# Interface mutations in a minibinder against a Psychrobacter RepB protein

The starting design was a three-helix minibinder of 66 residues, modelled against a RepB family plasmid replication initiator protein from Psychrobacter. All structures and binding effects described here were computed, and none was measured.

Target sequence: MSSKKSKNEVVKTHRLNTALQKLSLAEIRLMQLAIIDARETGTGIDTVTPLPIHASRYAEAFGVTRQTAYEVLIDAETSLFKRYFTFLDERDGKPVKSHWVSQAKYLDDEAIIEIMLTPAVVKEITRIDAIEAKTLFTRFAL

Starting binder sequence: MSLKEAKRNFYRAAAKIKGKPDSEVSQEELDEFKQSALDYLEAAEKKYGPGMIALLIFIMYASLIL

The two are predicted to dock like this:
């Protein structure tokens, strides 16, 4: 049973709303690819193993050349690296500040960006039941 | 706004930008996408309860596929 739509929940939602409003389209798309790849492959969900983001996948998804995609992704990751968001800790309701990504490495020869997702992002990715994630995805794919 | 209505608005906004190069997405289209995502998040939170960062991540994920 939902016990509370408290002021803390409203503040938490507002902070996430602000975080989304600040992201560029490319930053959103980078995070989308990262989340999809991490969940599909199980890679990058342990905060130790880098997650490779292939420029070719961005290029195929969004109708640009591989080189253009790589340049867009580098710019997006550079900007995203500087961003952070705030949420309330479920254990005690106190604010926590986190980045989206904690590390990045650019493999120019392969047109790959290797990133590390932060623990807060990984926790949310792994927290969602895989069955519910597939159900949500399947319902929307039709 | 109902969850059904918010979902429909989000799908419509996401469809306008799906597959477009970043340079071809207008600021108006991007703003509509972000606002509809936020409206969908709010409606989902009212129906299903907390879990907002995970839901935000999955709304972003769904827009890539849809």

Binder helix 3 lay along a largely hydrophobic surface that included target L16, L20, I35, I36 and I128. Helix 2 rested against the target stretch from N17 to I28, and D22, in the loop before that helix, formed a salt bridge with target R29. Each variant was built on and compared with the reference, meaning the best design up to that point.

## Helix 3 and its surroundings

The first variant combined P21V, K46E and I57V. Binder P21 had touched target V64, K46 had no stable partner, and I57 had rested against target I35, V121 and E124. Predicted affinity showed a large decline from the reference. The binder could not be placed reliably, so no contacts were available to distinguish among the three mutations.

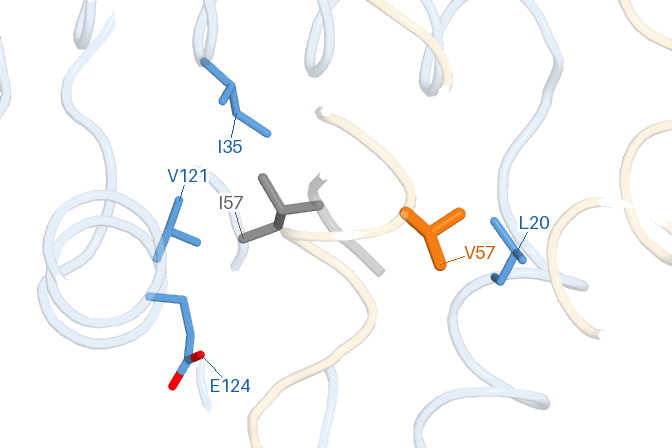
The I57V site with target L20, I35, V121 and E124, showing the old side chain in gray, the new one in orange and target residues in blue. Throughout, dashed lines are the polar contacts of just the one model drawn; the description keeps to bonds found in a majority of the models.

A62W enlarged a helix 3 alanine that had contacted target F140. Binding was evaluated computationally, and the mutation neither helped nor hurt appreciably. The tryptophan only grazed target E132, suggesting that its ring found little to cover. The starting design remained the reference.

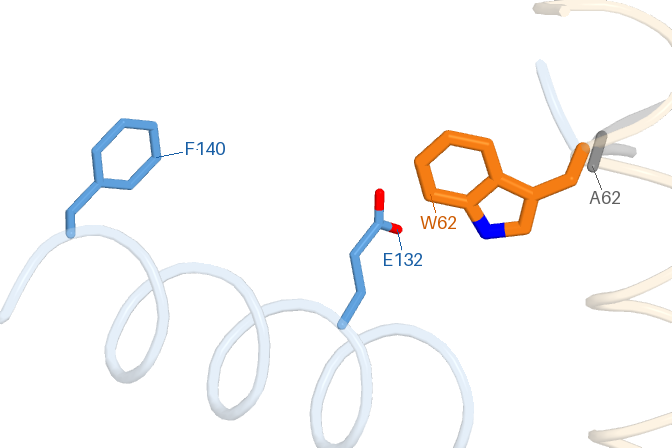
The A62W site with target E132 and F140.

## Helix 1 and the end of helix 3

Y11F removed the hydroxyl from a helix 1 tyrosine that had no consistent target contact. With this mutation, predicted affinity climbed. F11 lay against target F140, and binder L66 gained a contact with target L142. The less polar ring probably suited this hydrophobic patch better. Y11F was carried forward.

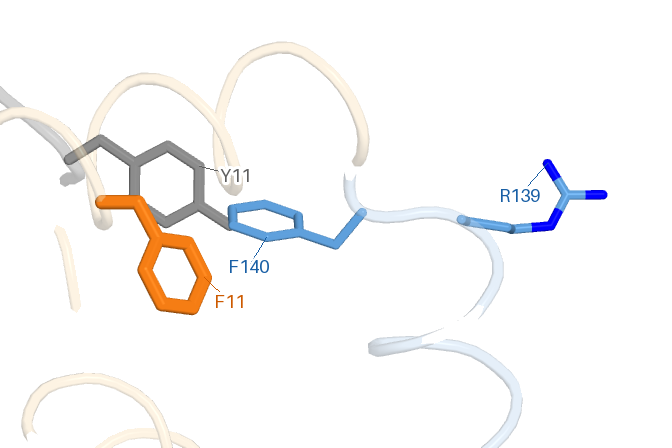
The Y11F site with target R139 and F140.

S63R replaced a helix 3 serine that had donated or accepted a hydrogen bond at target Q32. This variant was expected to bind far less tightly than the reference. The arginine reached target I36 and formed a salt bridge with target E40, but the binder moved, separating its F33 from target I28 and its A54 from target E124. The long side chain apparently could not fit without disturbing the wider interface.

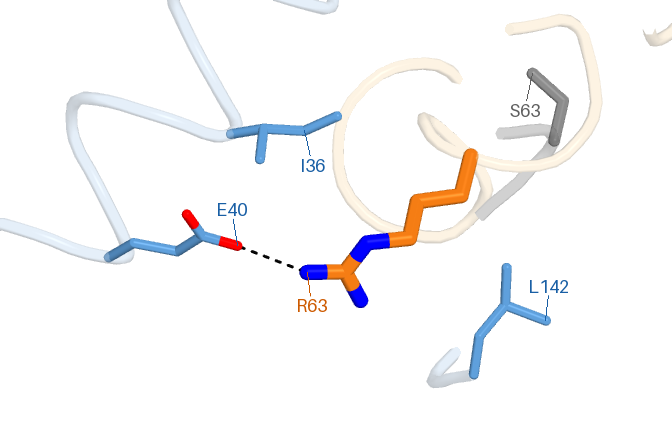
The S63R site with target I36, E40 and L142, with the earlier binder superimposed on the variant's pose.

## The helix 3 face and the first loop

G19S, I53L and A62W were introduced together. In the reference, loop residue G19 lightly touched target R29 and A61 through G63, I53 contacted target L16 and E124, and A62 had no stable partner. Predicted affinity showed a large improvement.

L53 kept both contacts and added target F85, F87 and A120, while W62 met target F137 and S19 stayed peripheral. Binder Y48 gained target T135, and binder F58 gained target I131 and E132, although M60 lost its backbone hydrogen bond to target Q32. Leucine may have fitted the hydrophobic pocket better, but its share was not isolated, and A62W had been neutral only in an earlier background. All three mutations were retained.

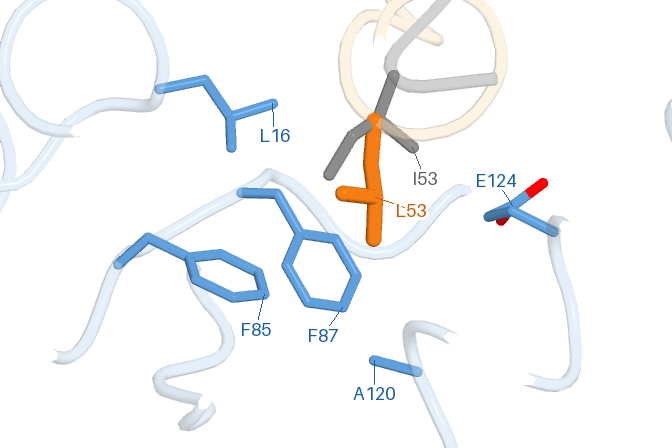
The I53L site with target L16, F85, F87, A120 and E124.

The next variant carried S19E, V25L and M60E. Binder S19 had skimmed target A61 and F62, V25 had contacted target L25, and M60 had lain against target M31 and I35. In the calculations, this combination hurt binding severely, and no dependable complex emerged. Placing a carboxylate against the nonpolar partners of M60 was a plausible cause, though the other mutations could have contributed.

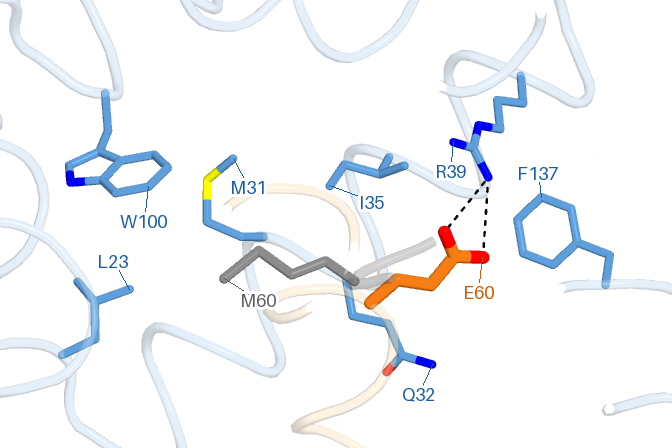
The M60E site with target L23, M31, Q32, I35, R39, W100 and F137.

K20Y was paired with Y61V. The backbone of binder K20 had hydrogen-bonded to target R29, while Y61 had contacted target I35, I36, R39 and I128 and hydrogen-bonded to R39. Where both were made, modelled affinity fell steeply. Y20 preserved the backbone bond, but V61 reached only I35 and I36. The binder also moved, and its L53 lost target L16 and A120. Loss of the tyrosine's reach and hydroxyl at position 61 seemed the likelier cause.

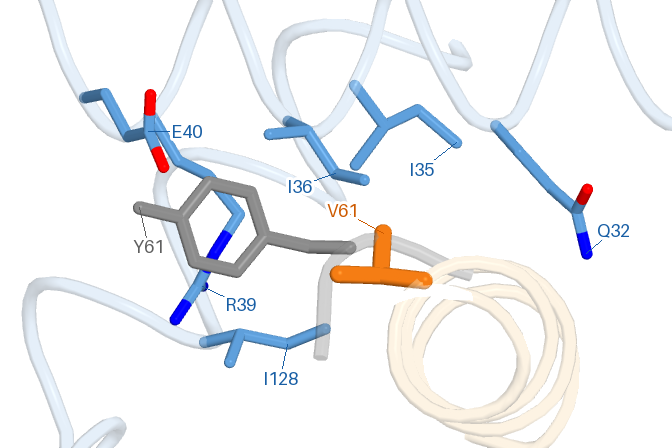
The Y61V site with target Q32, I35, I36, R39, E40 and I128.

S19N and I57R changed the peripheral loop serine, near target A61 and F62, and the isoleucine lying against target I35, E124 and I125. The variant was predicted to bind much less tightly than the reference. N19 remained marginal, R57 found no lasting partner, and the binder settled differently, with F33 and K34 losing target I28. Despite the nearby target E124, this site was probably too confined and nonpolar for arginine.

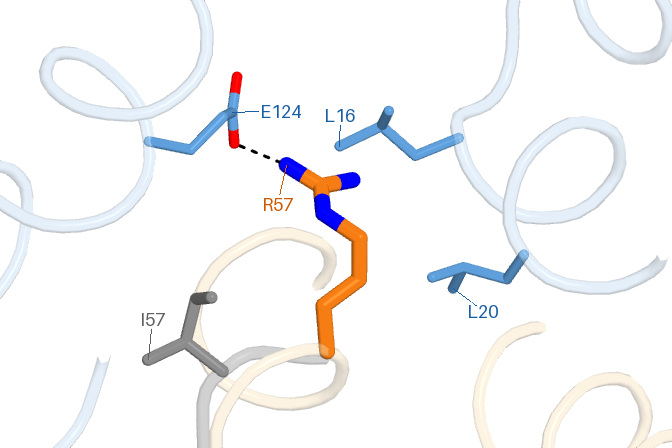
The I57R site with target L16, L20 and E124, with the earlier binder superimposed on the variant's pose.

## Leucines along helix 3 and the C terminus

L55V and L66H altered two binder leucines, of which L55 had brushed target I131 and L66 had no consistent contact. The computed affinity showed a large decline. V55 only grazed target F140, and H66 remained unengaged. Binder Y48 lost target T135, and binder F58 lost target I131 and E132. The mutated residues' own contacts explained little, although valine's low helix propensity may have unsettled helix 3.

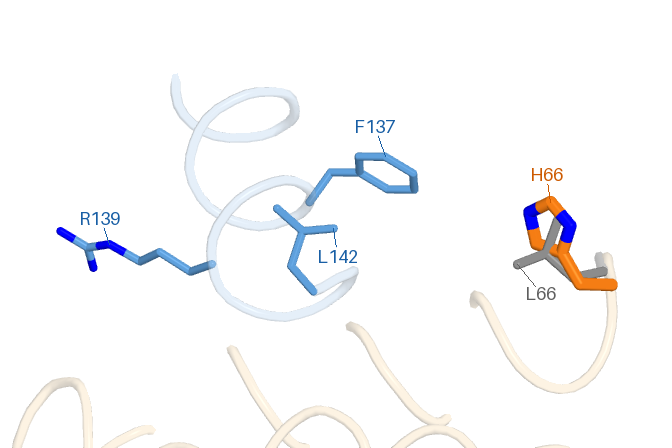
The L66H site with target F137, R139 and L142.

L53E was combined with I57V. Binder L53 had occupied the pocket formed by target L16, F85, F87, A120 and E124, and I57 had contacted target I35, E124 and I125. The pair greatly hurt predicted binding and left the binder's position uncertain. Glutamate at position 53 would have buried a charge among hydrophobic residues and beside another glutamate, making it the more likely cause.

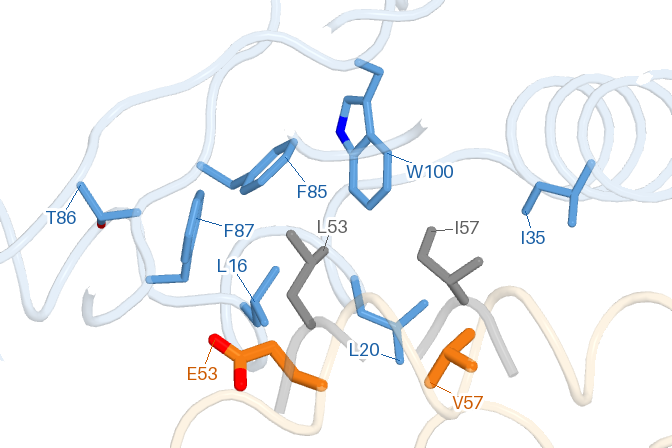
The L53E and I57V sites with target L16, L20, I35, F85, F87 and W100, with the variant superimposed on the earlier design's pose.

L56V, I57F and L66G formed the next variant. Binder L56 had touched target L16 and L20, I57 had touched target I35, E124 and I125, and L66 had no regular partner. With these mutations, predicted affinity dropped sharply. V56 kept only L20, while F57 contacted target L23, I28, M31, Q32, I35 and W100. The binder was displaced, and its L53 lost target F85 and F87. The ring may have been too bulky for the original site, gaining its contacts at the expense of the neighbouring pocket.

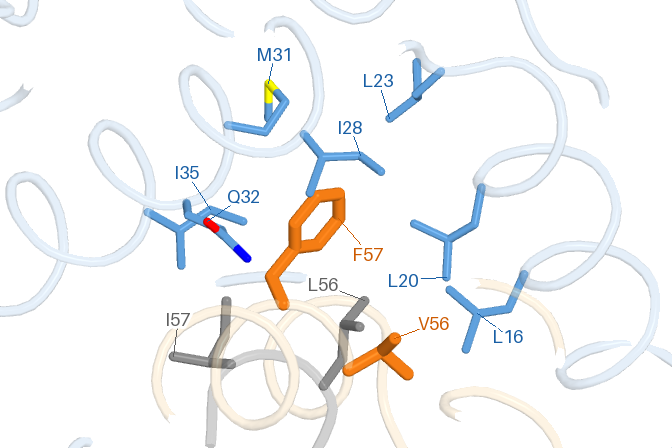
The I57F and L56V sites with target L16, L20, L23, I28, M31, Q32 and I35, with the earlier binder superimposed on the variant's pose.

L53V shortened the leucine that contacted target L16, F85, F87, A120 and E124. Taken alone, this mutation was expected to make binding far weaker. Valine retained only F87 and E124, and binder Y48 and F58 lost their contacts with target T135, I131 and E132. Hydrophobicity was evidently not enough here, and the pocket appeared to need leucine's length and shape.

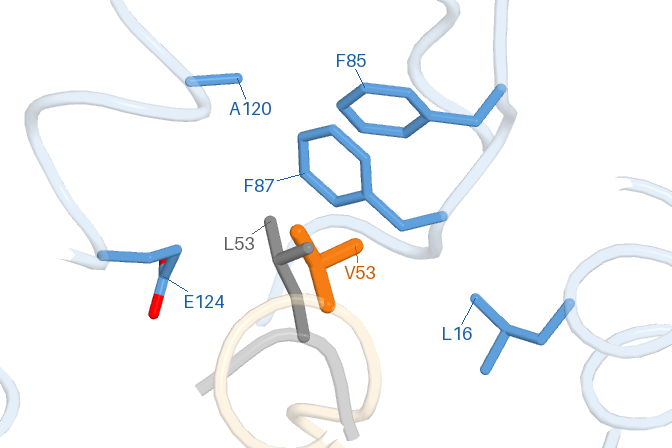
The L53V site with target L16, F85, F87, A120 and E124.

L55M and I57V were made together, at the leucine that brushed target I131 and the isoleucine against target I35, E124 and I125. Predicted affinity improved over the reference. M55 lightly touched target I131 and T135, and V57 kept all of the isoleucine's partners. Binder K7 gained a hydrogen bond to the backbone of target T138, and Y48 reached target L136.

A small adjustment in packing may have been responsible, but neither mutation could be credited separately. The result also suggested that the earlier losses involving I57V arose from its accompanying mutations. This variant became the reference.

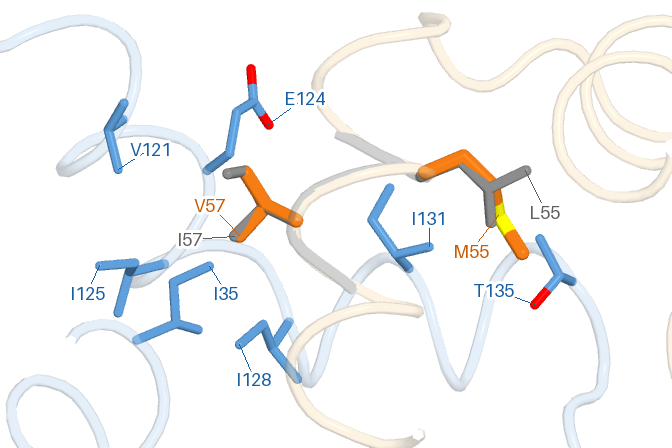
The I57V and L55M sites with target I35, V121, E124, I125, I128, I131 and T135.

## The connecting loops and Y61

G49E added an acidic side chain to the turn between binder helices 2 and 3, where glycine had only just reached target K134. The mutation hurt modelled binding severely. E49 found no stable partner and the binder shifted, losing the hydrogen bond from K7 to target T138 and the contact between Y48 and target L136. The turn may have required a backbone conformation that glycine adopts most easily.

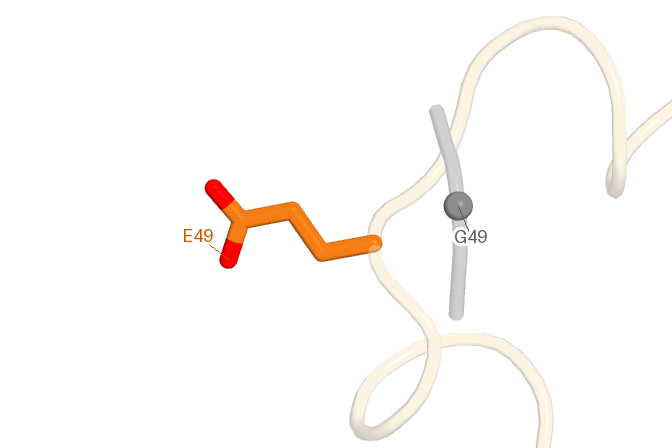
The G49E site, with the earlier binder superimposed on the variant's pose and no target residue near enough to draw.

K18M, D22W and Y61E were introduced together. Binder K18 had skimmed target R29, A61 and F62. D22 had contacted target L25, paired with target R29 and hydrogen-bonded to target Y58. Y61 had lain against target I35, I36, R39 and I128, with hydrogen bonds to R39 and E40. Predicted affinity fell steeply, and no reliable binding geometry was obtained. Removing the D22 salt bridge or replacing the Y61 ring with a charge near target E40 could each have accounted for this.

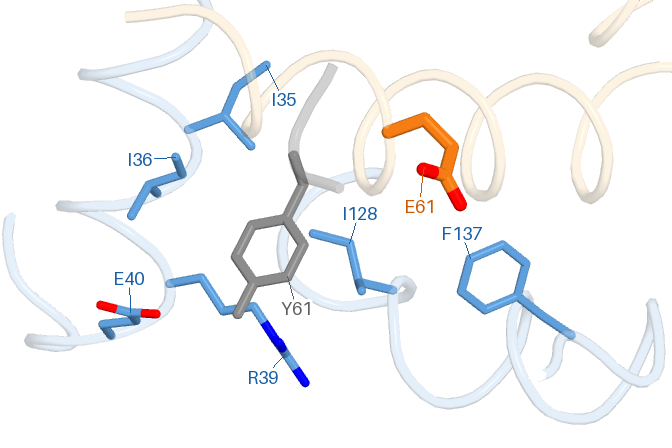
The Y61E site with target I35, I36, R39, E40, I128 and F137, with the variant superimposed on the earlier design's pose.

G51E changed the other glycine in the turn before helix 3, which had made slight contact with target E90. This variant was expected to bind far less tightly than the reference, and it could not be positioned with confidence. Repulsion from target E90 and strain in the turn were both plausible explanations.

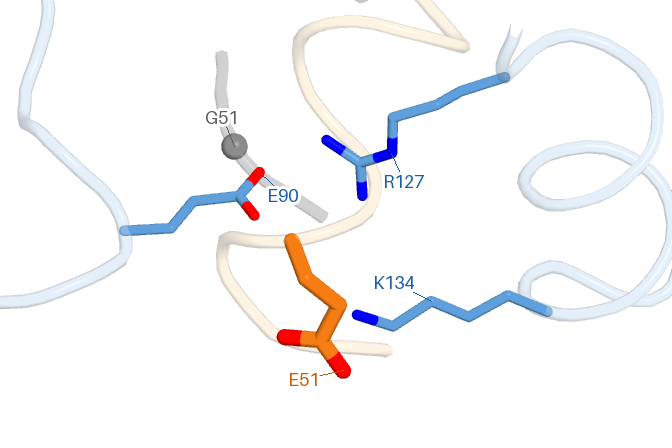
The G51E site with target E90, R127 and K134, with the variant superimposed on the earlier design's pose.

## The complete interface

The best design carried Y11F, G19S, I53L, L55M, I57V and A62W. It was predicted to bind far better than the starting design, and its interface was modelled with confidence.

Final binder sequence: MSLKEAKRNFFRAAAKIKSKPDSEVSQEELDEFKQSALDYLEAAEKKYGPGMLAMLVFIMYWSLIL

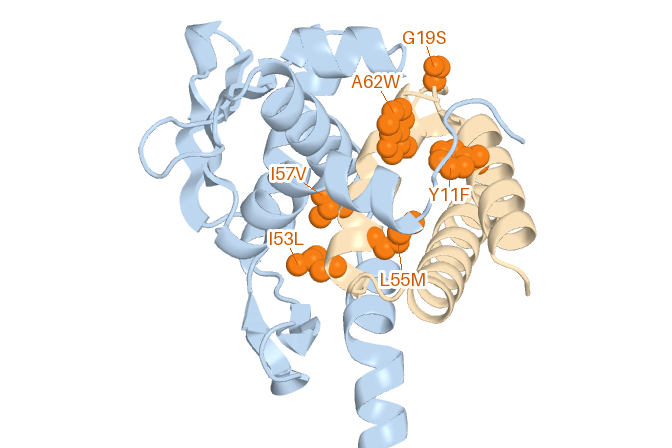
The final complex, with the target in pale blue, the binder in pale orange and side chains that differ from the start as orange spheres.

The predictions favored a closely fitted hydrophobic face on binder helix 3. Position 53 was best served by leucine against target F85, F87 and A120, and position 57 by a compact aliphatic residue against target I35 and I125. Beside them, L56 met target L16 and M60 met target M31 and I35. Binder Y61 combined ring packing with hydrogen bonds to target R39 and E40, while the aromatic residues F11, F58 and W62 gathered around target F137.

The favored designs also kept binder D22 paired with target R29, the small S63 bonded to target Q32, and glycines at positions 49 and 51. The clearest things to avoid, each tested singly, were valine at 53, arginine at 63 and glutamate at either turn glycine. Combined mutations further argued against charges at 53, 57, 60 and 61, a bulky ring at 57 and a short side chain at 61. New local contacts were not favored when they displaced the rest of the binder.